# Fitting a nanobody to the loops of a ferredoxin

A surface built mostly from loops mixes nonpolar side chains with polar groups and exposed backbone. A binder gains by covering the former, but pays for stripping water from the latter unless it offers hydrogen bonds in return. This is the problem posed by our site on the ferredoxin subunit of a non-heme iron oxygenase. All structures and outcomes here are computed predictions, unverified by measurement.

Target sequence: MAFIEVAKLKDLEPGQAKHVKANNQEIAIFNVDGNIYATTNICLHVGGPLGEGNLEGNTITCPWHGWQYDVINGQCKTIPTFKLQTYKVKIENGKIMVDV

Starting nanobody: QVQLQESGGGLVQAGGSLRLSCAASGRTSSIDIIGWFRQAPGKEREFVATVNWIAGLIVYADFVKGRFTLSRDNAKNMVYLQMNSLKPEDTAVYYCGALALPPGASYNDFDMYWGQGTQVTVSS

Co-folded model of the target and the binder:
């Protein structure tokens, strides 16, 4: 496990989601009112790209079939028995670092 | 409608292995996702490993950490969970679960269908 730079903080504005890659992992990062969260980018339905979805508050909606998740804790809101993998995030020197 | 029957549960020592089997029958063509879920005493049911039937995407819960492997035999409508390196915290009732569209349902009216469950007990 190690923190890896995946983006610059300035490139992820509040309310924005982004798909990034680290260590062969597809990761989605989210800015919720200045707080940065990270999950797998892979929607549990059919693999839709969560970082390309619509972020409203702390809820990401997958762009393919509309499955919804809480980005803070990974809880699927659409089918509550599912939960996304989440990752630890820290900000260092204007860089978004994810523990992969 | 979809019917699911699990087998393969039991008592095993920590570090041991079990293989769970799920037979799907009935309206199996309506299955979107099928796989394994578990419920420990006092906890909510949580996904363990699932596959999207048509797309083939296999996903695992975070706690699996490479210890479990989902596989399937499409010709027999079977789904398997090979569980290795079992820990006492894996003790739970394991359910086969399928997300499927009921007859006449609209495109977004998926229902979960469950088997009866099979007990897995991991002793230290």
């Amino acid at each position: 496990m190690a923190f890896i730079e995946v983006a610059k903080l300035k490139d992820l504005e509040p309310g924005q989601a982004k798909h990034v890659k680290a260590n062969n992992q597809e990761i989605a990062i989210f800015n919720v009112d200045g707080n940065i969260y990270a999950t797998t980018n892979i929607c549990l339905h059919v693999g839709g790209p969560l970082g390309e979805g619509n972020l409203e508050g702390n809820t990401i909606t997958c762009p393919w079939h509309g499955w919804q998740y809480d980005v803070i804790n990974g809880q699927c809101k659409t089918i509550p028995t599912f939960k996304l993998q989440t990752y630890k995030v820290k900000i260092e020197n204007g860089k978004i670092m994810v523990d992969v | 409608q979809v019917q699911l029957q699990e087998s393969g549960g039991g008592l095993v020592q920590a570090g041991g292995s079990l293989r769970l089997s799920c037979a799907a029958s009935g309206r199996t063509s309506s299955i979107d996702i099928i796989g394994w879920f578990r419920q420990a005493p006092g906890k909510e049911r949580e996904f363990v490993a699932t596959v999207n039937w048509i797309a083939g995407l296999i996903v695992y819960a975070d706690f699996v950490k490479g210890r479990f492997t989902l596989s399937r035999d499409n010709a027999k409508n079977m789904v398997y969970l090979q569980m290795n390196s079992l820990k006492p915290e894996d003790t739970a009732v394991y359910y086969c679960g399928a997300l499927a569209l009921p007859p006449g349902a609209s495109y977004n009216d998926f229902d979960m269908y469950w088997g009866q469950g099979t007990q897995v007990t991991v002793s230290s």

Numbering is sequential along each chain, without an antibody scheme. Target residues are labelled as such, and all others belong to the nanobody. Each mutant is made from, and compared with, the parent sequence: the best design so far.

At the start, D32 in CDR1 and N52 in CDR2 hydrogen-bond to target H45. I33, T50, L99 and the framework residues F37 and F47 cover a nonpolar patch formed by target L44, W67, I79 and F82.

## I54R + A105S

Predicted binding after I54R + A105S is on par with that of the parent sequence. Neither position 54 in CDR2 nor 105 in CDR3 touches the target consistently, before or after, which may explain why the added charge and hydroxyl matter little. Neither mutation is kept.

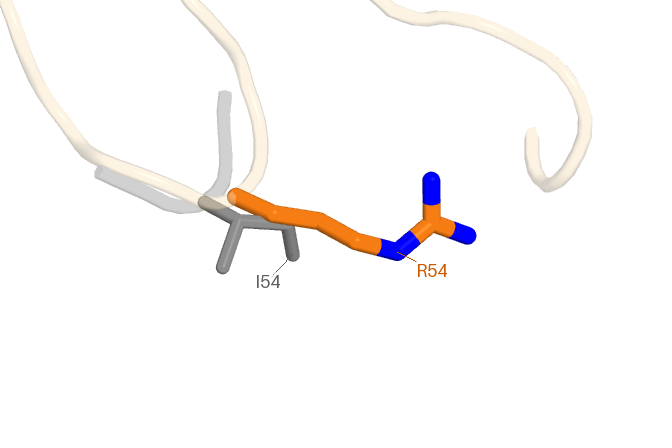
I54R, with the old side chain gray and the new one orange; target residues, blue in close-ups, are too distant to appear here. The close-ups each come from a single predicted structure, whose polar contacts are dashed; some don't hold up in repeat predictions, and the text doesn't count them.

## L57F + L99D

The L57F + L99D mutant is predicted to bind more weakly than the parent sequence, and is dropped. In CDR2, F57 extends the leucine's contacts with target I42 and V46 to target H45 and G47. In CDR3, D99 keeps target I79 but loses target W67. A carboxylate beside this nonpolar patch may cost more than the ring gains, though the two effects are not separated.

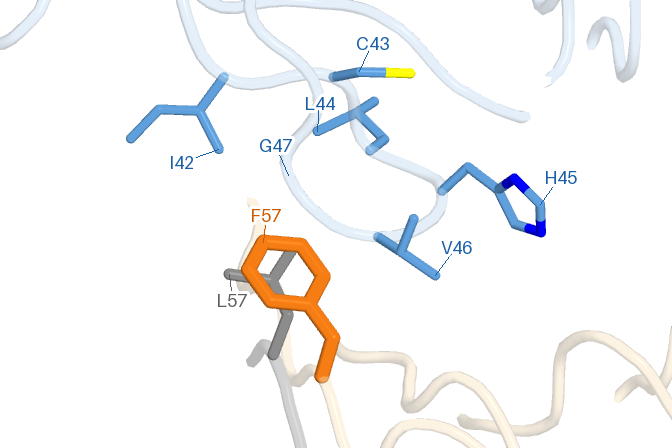
L57F beside the target loop from I42 to G47.

## W53V + Y107T

Our model suggests that W53V + Y107T enhances recognition of the target. Aromatic residues in CDR2 and CDR3 give way to smaller, beta-branched ones. Neither position has a lasting target contact in either design, so contacts do not explain the gain. Both mutations enter the parent sequence.

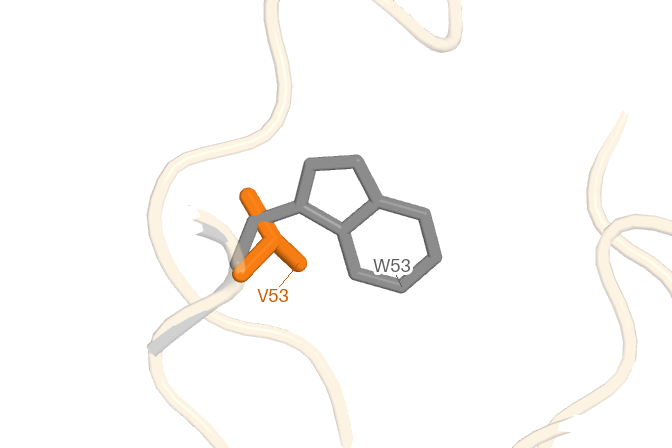
W53V, with no target residue near enough to draw.

## N52S + I54R

Binding after N52S + I54R is predicted to be worse than that of the parent sequence. N52 hydrogen-bonds to the backbone of target H45 and touches target V46. The shorter S52 bonds to the backbone of target L44 instead, while R54 reaches target V46. The nanobody shifts, and F47 loses its backbone hydrogen bond with target T81 and its contact with target F82. The new contacts apparently do not repay these losses, and the pair is discarded.

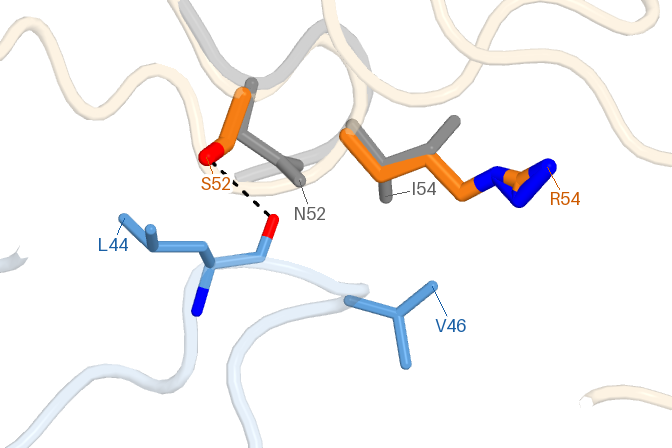
N52S + I54R near target L44 and V46, with the old binder laid onto the new pose.

## T50A + L57I + L99Y

The T50A + L57I + L99Y mutant is expected to bind far more weakly, and has no reliable docked structure. In the parent sequence, which stands, T50 touches target F82, L57 meets target I42 and V46, and L99 lies against target W67 and I79. Shrinking the first, rebranching the second or enlarging the third could each spoil the fit.

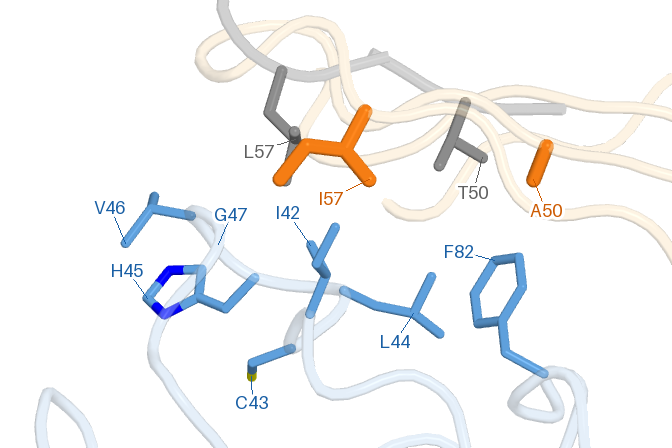
L57I and T50A with target I42 through G47 and F82.

## D32T + N52D + L57I

Our model suggests that D32T + N52D + L57I greatly hinders recognition, and it cannot place the mutant with confidence. Both hydrogen-bond partners of target H45 change: position 32 loses its carboxylate, and 52 trades an amide for an acid that normally cannot donate a hydrogen bond. L57I, beside target I42 and V46, may contribute too. None is kept.

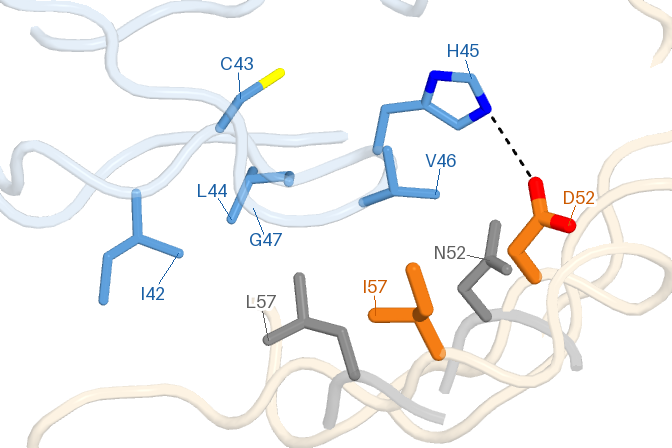
L57I and N52D along target residues I42 to G47.

## D32Y + N52S

Predicted binding after D32Y + N52S is better than that of the parent sequence, and both mutations are carried forward. Y32 replaces the hydrogen bond to target H45 with packing against target H45 and V46. S52 again bonds to the backbone of target L44, and the nanobody again shifts. I33 moves from target H45 to target L44, L99 gains target F82, and F47 lets go of target T81 and F82.

A similar shift accompanies the loss with N52S + I54R, so the tyrosine's broad ring may be what makes this arrangement pay.

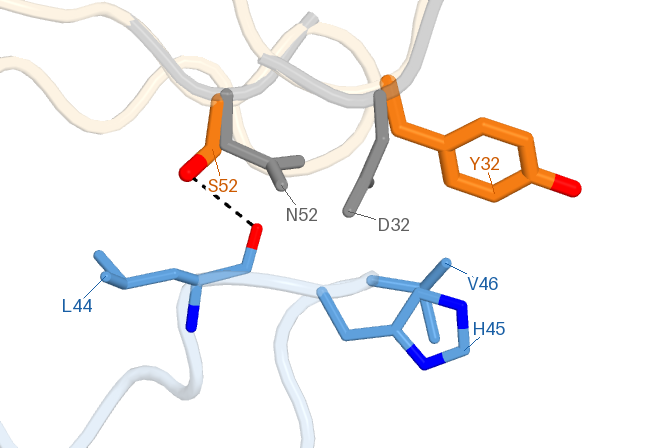
N52S and D32Y near target L44, H45 and V46, with the old binder superimposed on the new pose.

## I33V + V59S

The I33V + V59S mutant is expected to bind far more weakly, with no dependable pose, and is set aside. In the parent sequence, I33 now sits among target L44, W67 and F82, and V59 in CDR2 touches target Q85. Removing a carbon at 33 could loosen that nonpolar cluster, while serine at 59 offers less surface for packing.

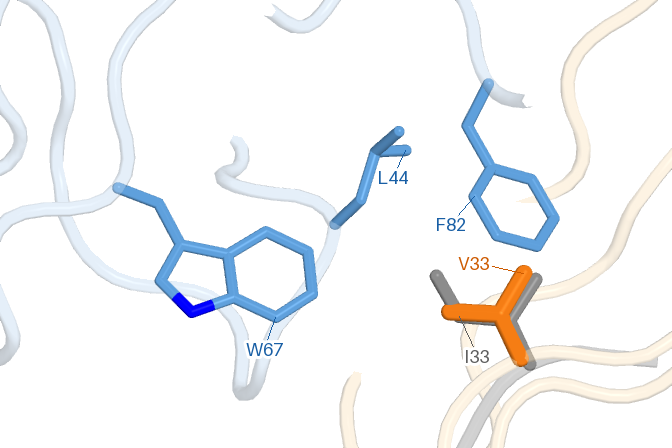
I33V among target L44, W67 and F82.

## I33P + L57I

Our model suggests that I33P + L57I severely hinders recognition, leaving the binding geometry uncertain. Proline would reach less far toward target L44, W67 and F82 and would constrain the CDR1 backbone. L57I also reshapes the side chain facing target I42, so the loss cannot be assigned to proline alone. The parent sequence stays.

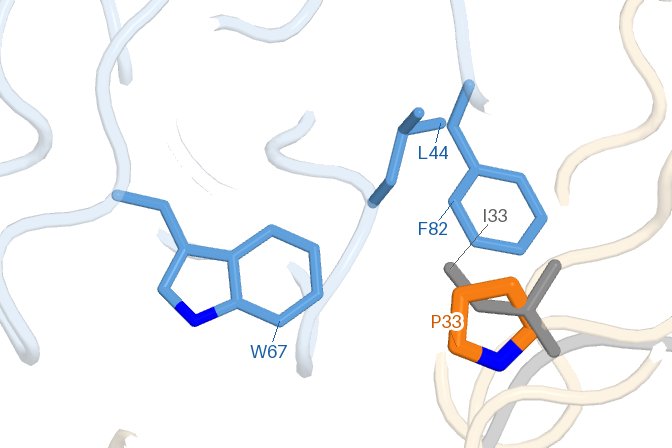
I33P facing target L44, W67 and F82.

## V59Y + M112D

Computed binding after V59Y + M112D is far worse than that of the parent sequence, and no convincing complex emerges. M112 in CDR3 lies against target T81 and F82, where a short, charged aspartate is plausibly a poor substitute for flexible, nonpolar methionine. Tyrosine may also crowd target Q85. Both are dropped.

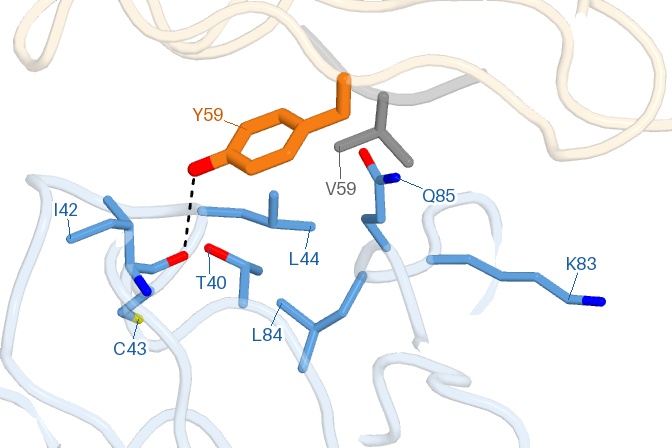
V59Y with nearby target residues, including I42, L44 and Q85.

## S52Y + A55R + F110L

The S52Y + A55R + F110L mutant is predicted to bind far more weakly; its placement is unresolved and it is not kept. Tyrosine probably cannot reproduce the short reach of S52 to the backbone of target L44. Arginine adds bulk and charge where A55 only grazes target I42, V46 and G47, and F110L removes a CDR3 ring that rests on target W67.

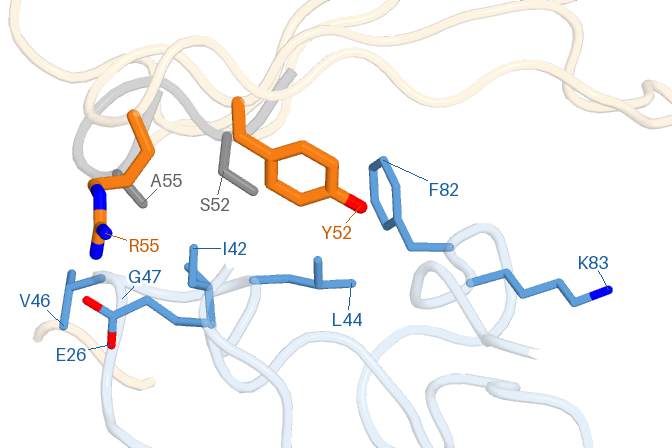
S52Y and A55R amid target residues including I42, L44, V46 and G47.

## Y32D + T107Y + N108D

Our model suggests that Y32D + T107Y + N108D hinders recognition, so the parent sequence stands. D32 recovers its hydrogen bond to target H45, and the pose shifts to restore the earlier contacts of I33 and F47, while I33 and S52 lose target L44. This fits a role for Y32 in supporting the newer arrangement. Positions 107 and 108 make no persistent contact, but T107Y reverses part of an earlier gain and may also count.

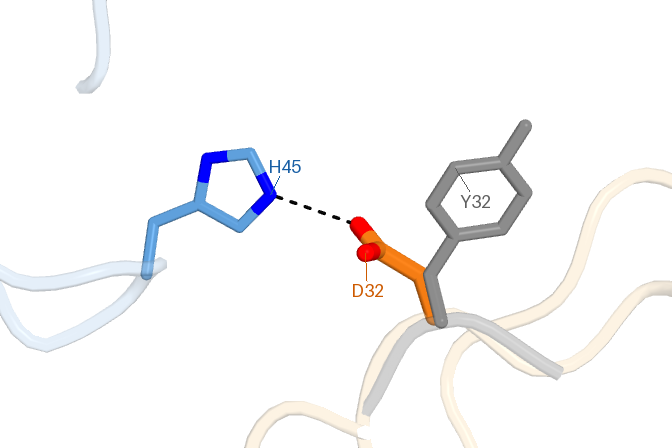
Y32D beside target H45, with the old binder laid onto the new pose.

## L57F + V59W

Binding after L57F + V59W is predicted to be far worse than that of the parent sequence. F57 still meets target I42, while position 59 moves from target Q85 to target L44. S52 stops packing against target L44 and gains a hydrogen bond to the backbone of target H45. Two large rings may disturb how CDR2 sits on the loop, and neither is retained.

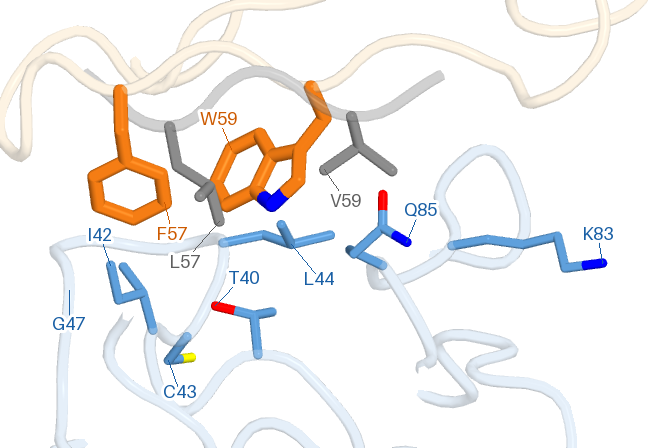
V59W and L57F near target residues including I42, L44 and Q85.

## Y32F + A55T

The Y32F + A55T mutant is predicted to show far weaker binding, and is discarded. Lacking the hydroxyl, F32 keeps target H45 but loses target V46. T55 settles against target I42, and S52 loses its packing with target L44. Either mutation could unsettle the fit, but these modest contact changes do not fully explain so large a loss.

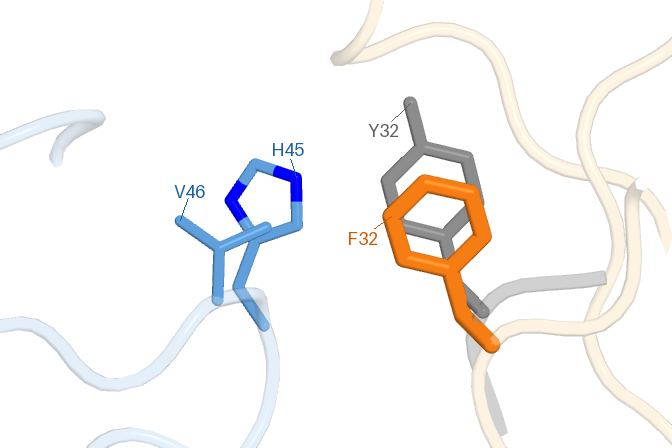
Y32F next to target H45 and V46.

## I33V + L57R + D109E

Our model suggests that I33V + L57R + D109E strongly hinders recognition, and it finds no trustworthy pose. Valine again trims the side chain facing target L44, W67 and F82, and arginine brings charge beside target I42. These are likelier causes than D109E, since D109 in CDR3 has no regular target contact. The parent sequence is unchanged.

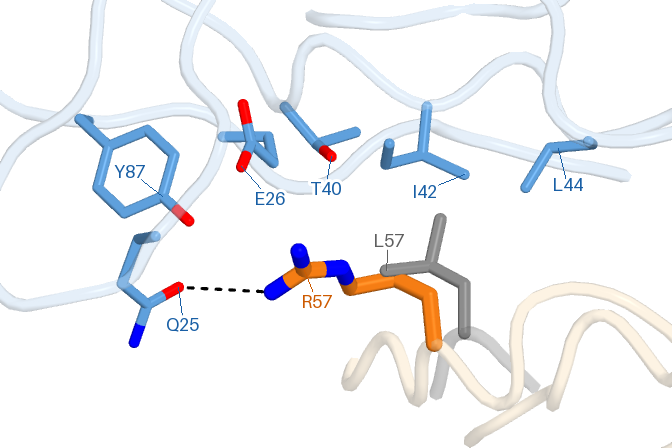
L57R with surrounding target residues, including E26, T40, I42 and L44.

## T50S + I54R + I58T

Modelled binding after T50S + I54R + I58T is better than that of the parent sequence, and all three CDR2 mutations are adopted. S50 keeps the contact with target F82, R54 keeps that with target V46, and position 58 stays off the interface. A55 now rests against target V46, suggesting a closer fit of the loop. I54R also appears in one mutant predicted to be neutral and another predicted to be weaker, so its value may depend on context, and no single mutation can take the credit.

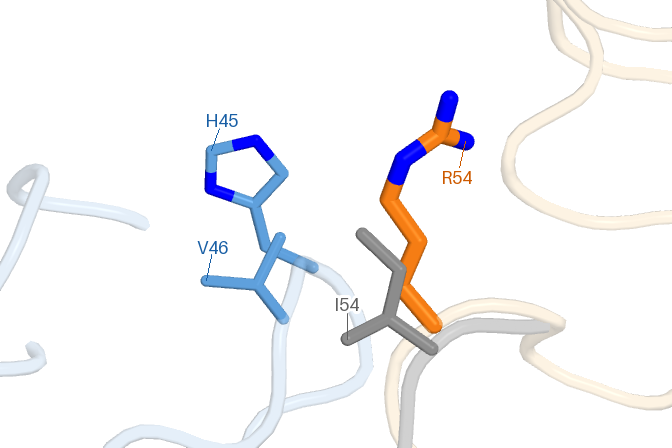
I54R beside target H45 and V46.

## S50D + A55E

The S50D + A55E mutant is expected to bind far more weakly and cannot be docked reliably. Two small, neutral residues touching target F82 and V46 become acids. Burying carboxylates against nonpolar side chains probably costs hydration without supplying a partner for the charge. Neither is kept.

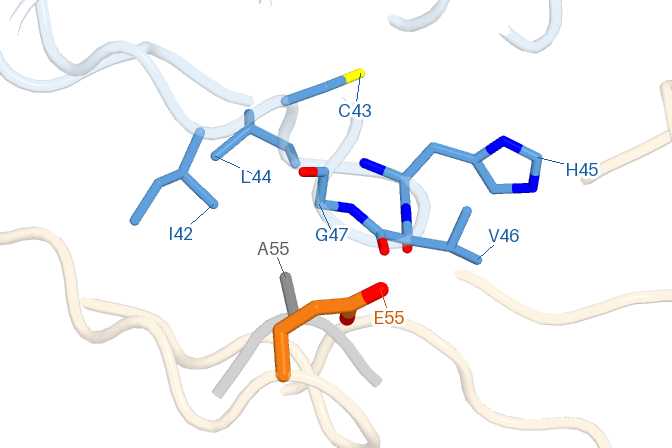
A55E near target I42 through G47, with the mutant laid onto the earlier design's pose.

## A55I + L57F + N108S

Our model suggests that A55I + L57F + N108S hinders recognition, so the parent sequence stays. I55 adds target G47 to its contacts and F57 adds target T40. However, S52 no longer packs against target L44, R54 leaves target V46, and position 108 loses its faint contact with target H65 and W67. The larger side chains seem to gain surface at their neighbours' expense.

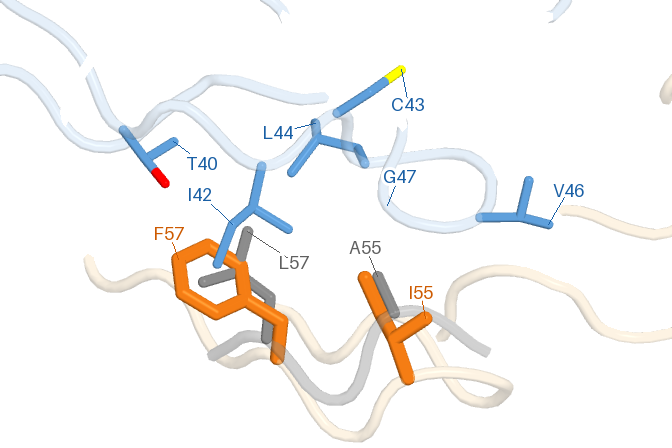
A55I and L57F near target residues including T40, I42, V46 and G47.

## I33F + S52T

Predicted binding after I33F + S52T is far worse than that of the parent sequence, with no well-defined complex. A rigid ring may not fit where I33 nestles among target L44, W67 and F82, and threonine's extra methyl may obstruct the hydrogen bond to the backbone of target L44. The pair is dropped.

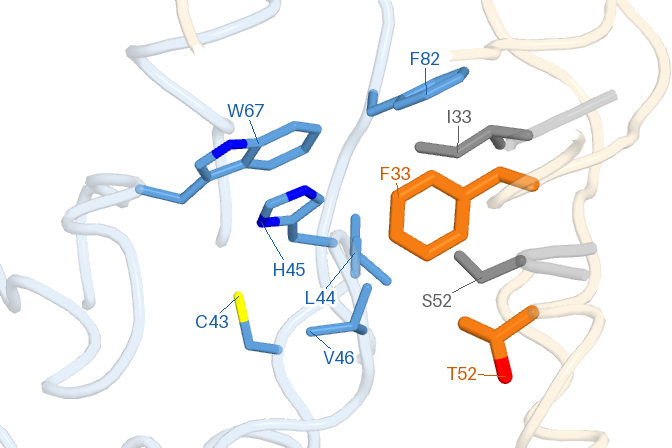
I33F + S52T with target C43 through V46, W67 and F82.

## The resulting design

The best design comes from the T50S + I54R + I58T mutant and also carries D32Y + N52S + W53V + Y107T. It is predicted to bind far better than the start, and its interface is modelled with confidence.

Final sequence: QVQLQESGGGLVQAGGSLRLSCAASGRTSSIYIIGWFRQAPGKEREFVASVSVRAGLTVYADFVKGRFTLSRDNAKNMVYLQMNSLKPEDTAVYYCGALALPPGASTNDFDMYWGQGTQVTVSS

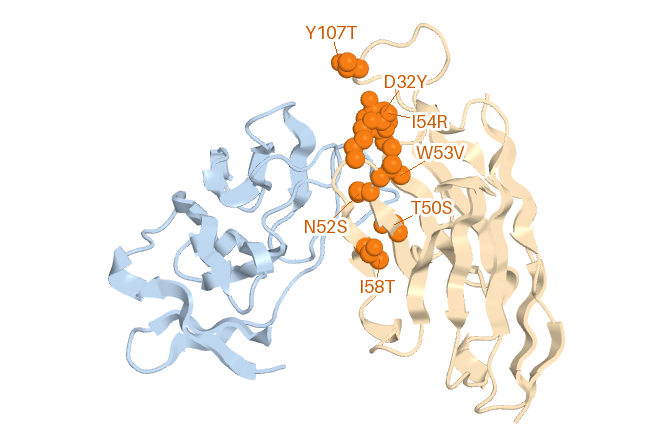
The final complex, with the target pale blue, the binder pale orange and side chains that differ from the start as orange spheres.

## What this target wants from a binder

The predictions favor nonpolar cover for target L44, W67, I79, T81 and F82, supplied by I33, L99, F110 and M112 together with framework F37 and W114. Isoleucine appears well matched at 33, since mutants carrying valine, proline or phenylalanine there are all predicted to bind far more weakly.

Along the target loop from I42 to G47, they favor tyrosine at 32 paired with serine at 52, which bonds to the backbone of target L44. Small, neutral residues suit 50 and 55, arginine is accommodated at 54, and the medium-sized L57 and V59 fit against target I42 and Q85.

They disfavor acids at 50, 55, 99 and 112, which face nonpolar surface, and extra bulk at 52, 55, 57 and 59, even when it adds contacts. Every mutation here comes with at least one other, so these preferences are inferences from combinations.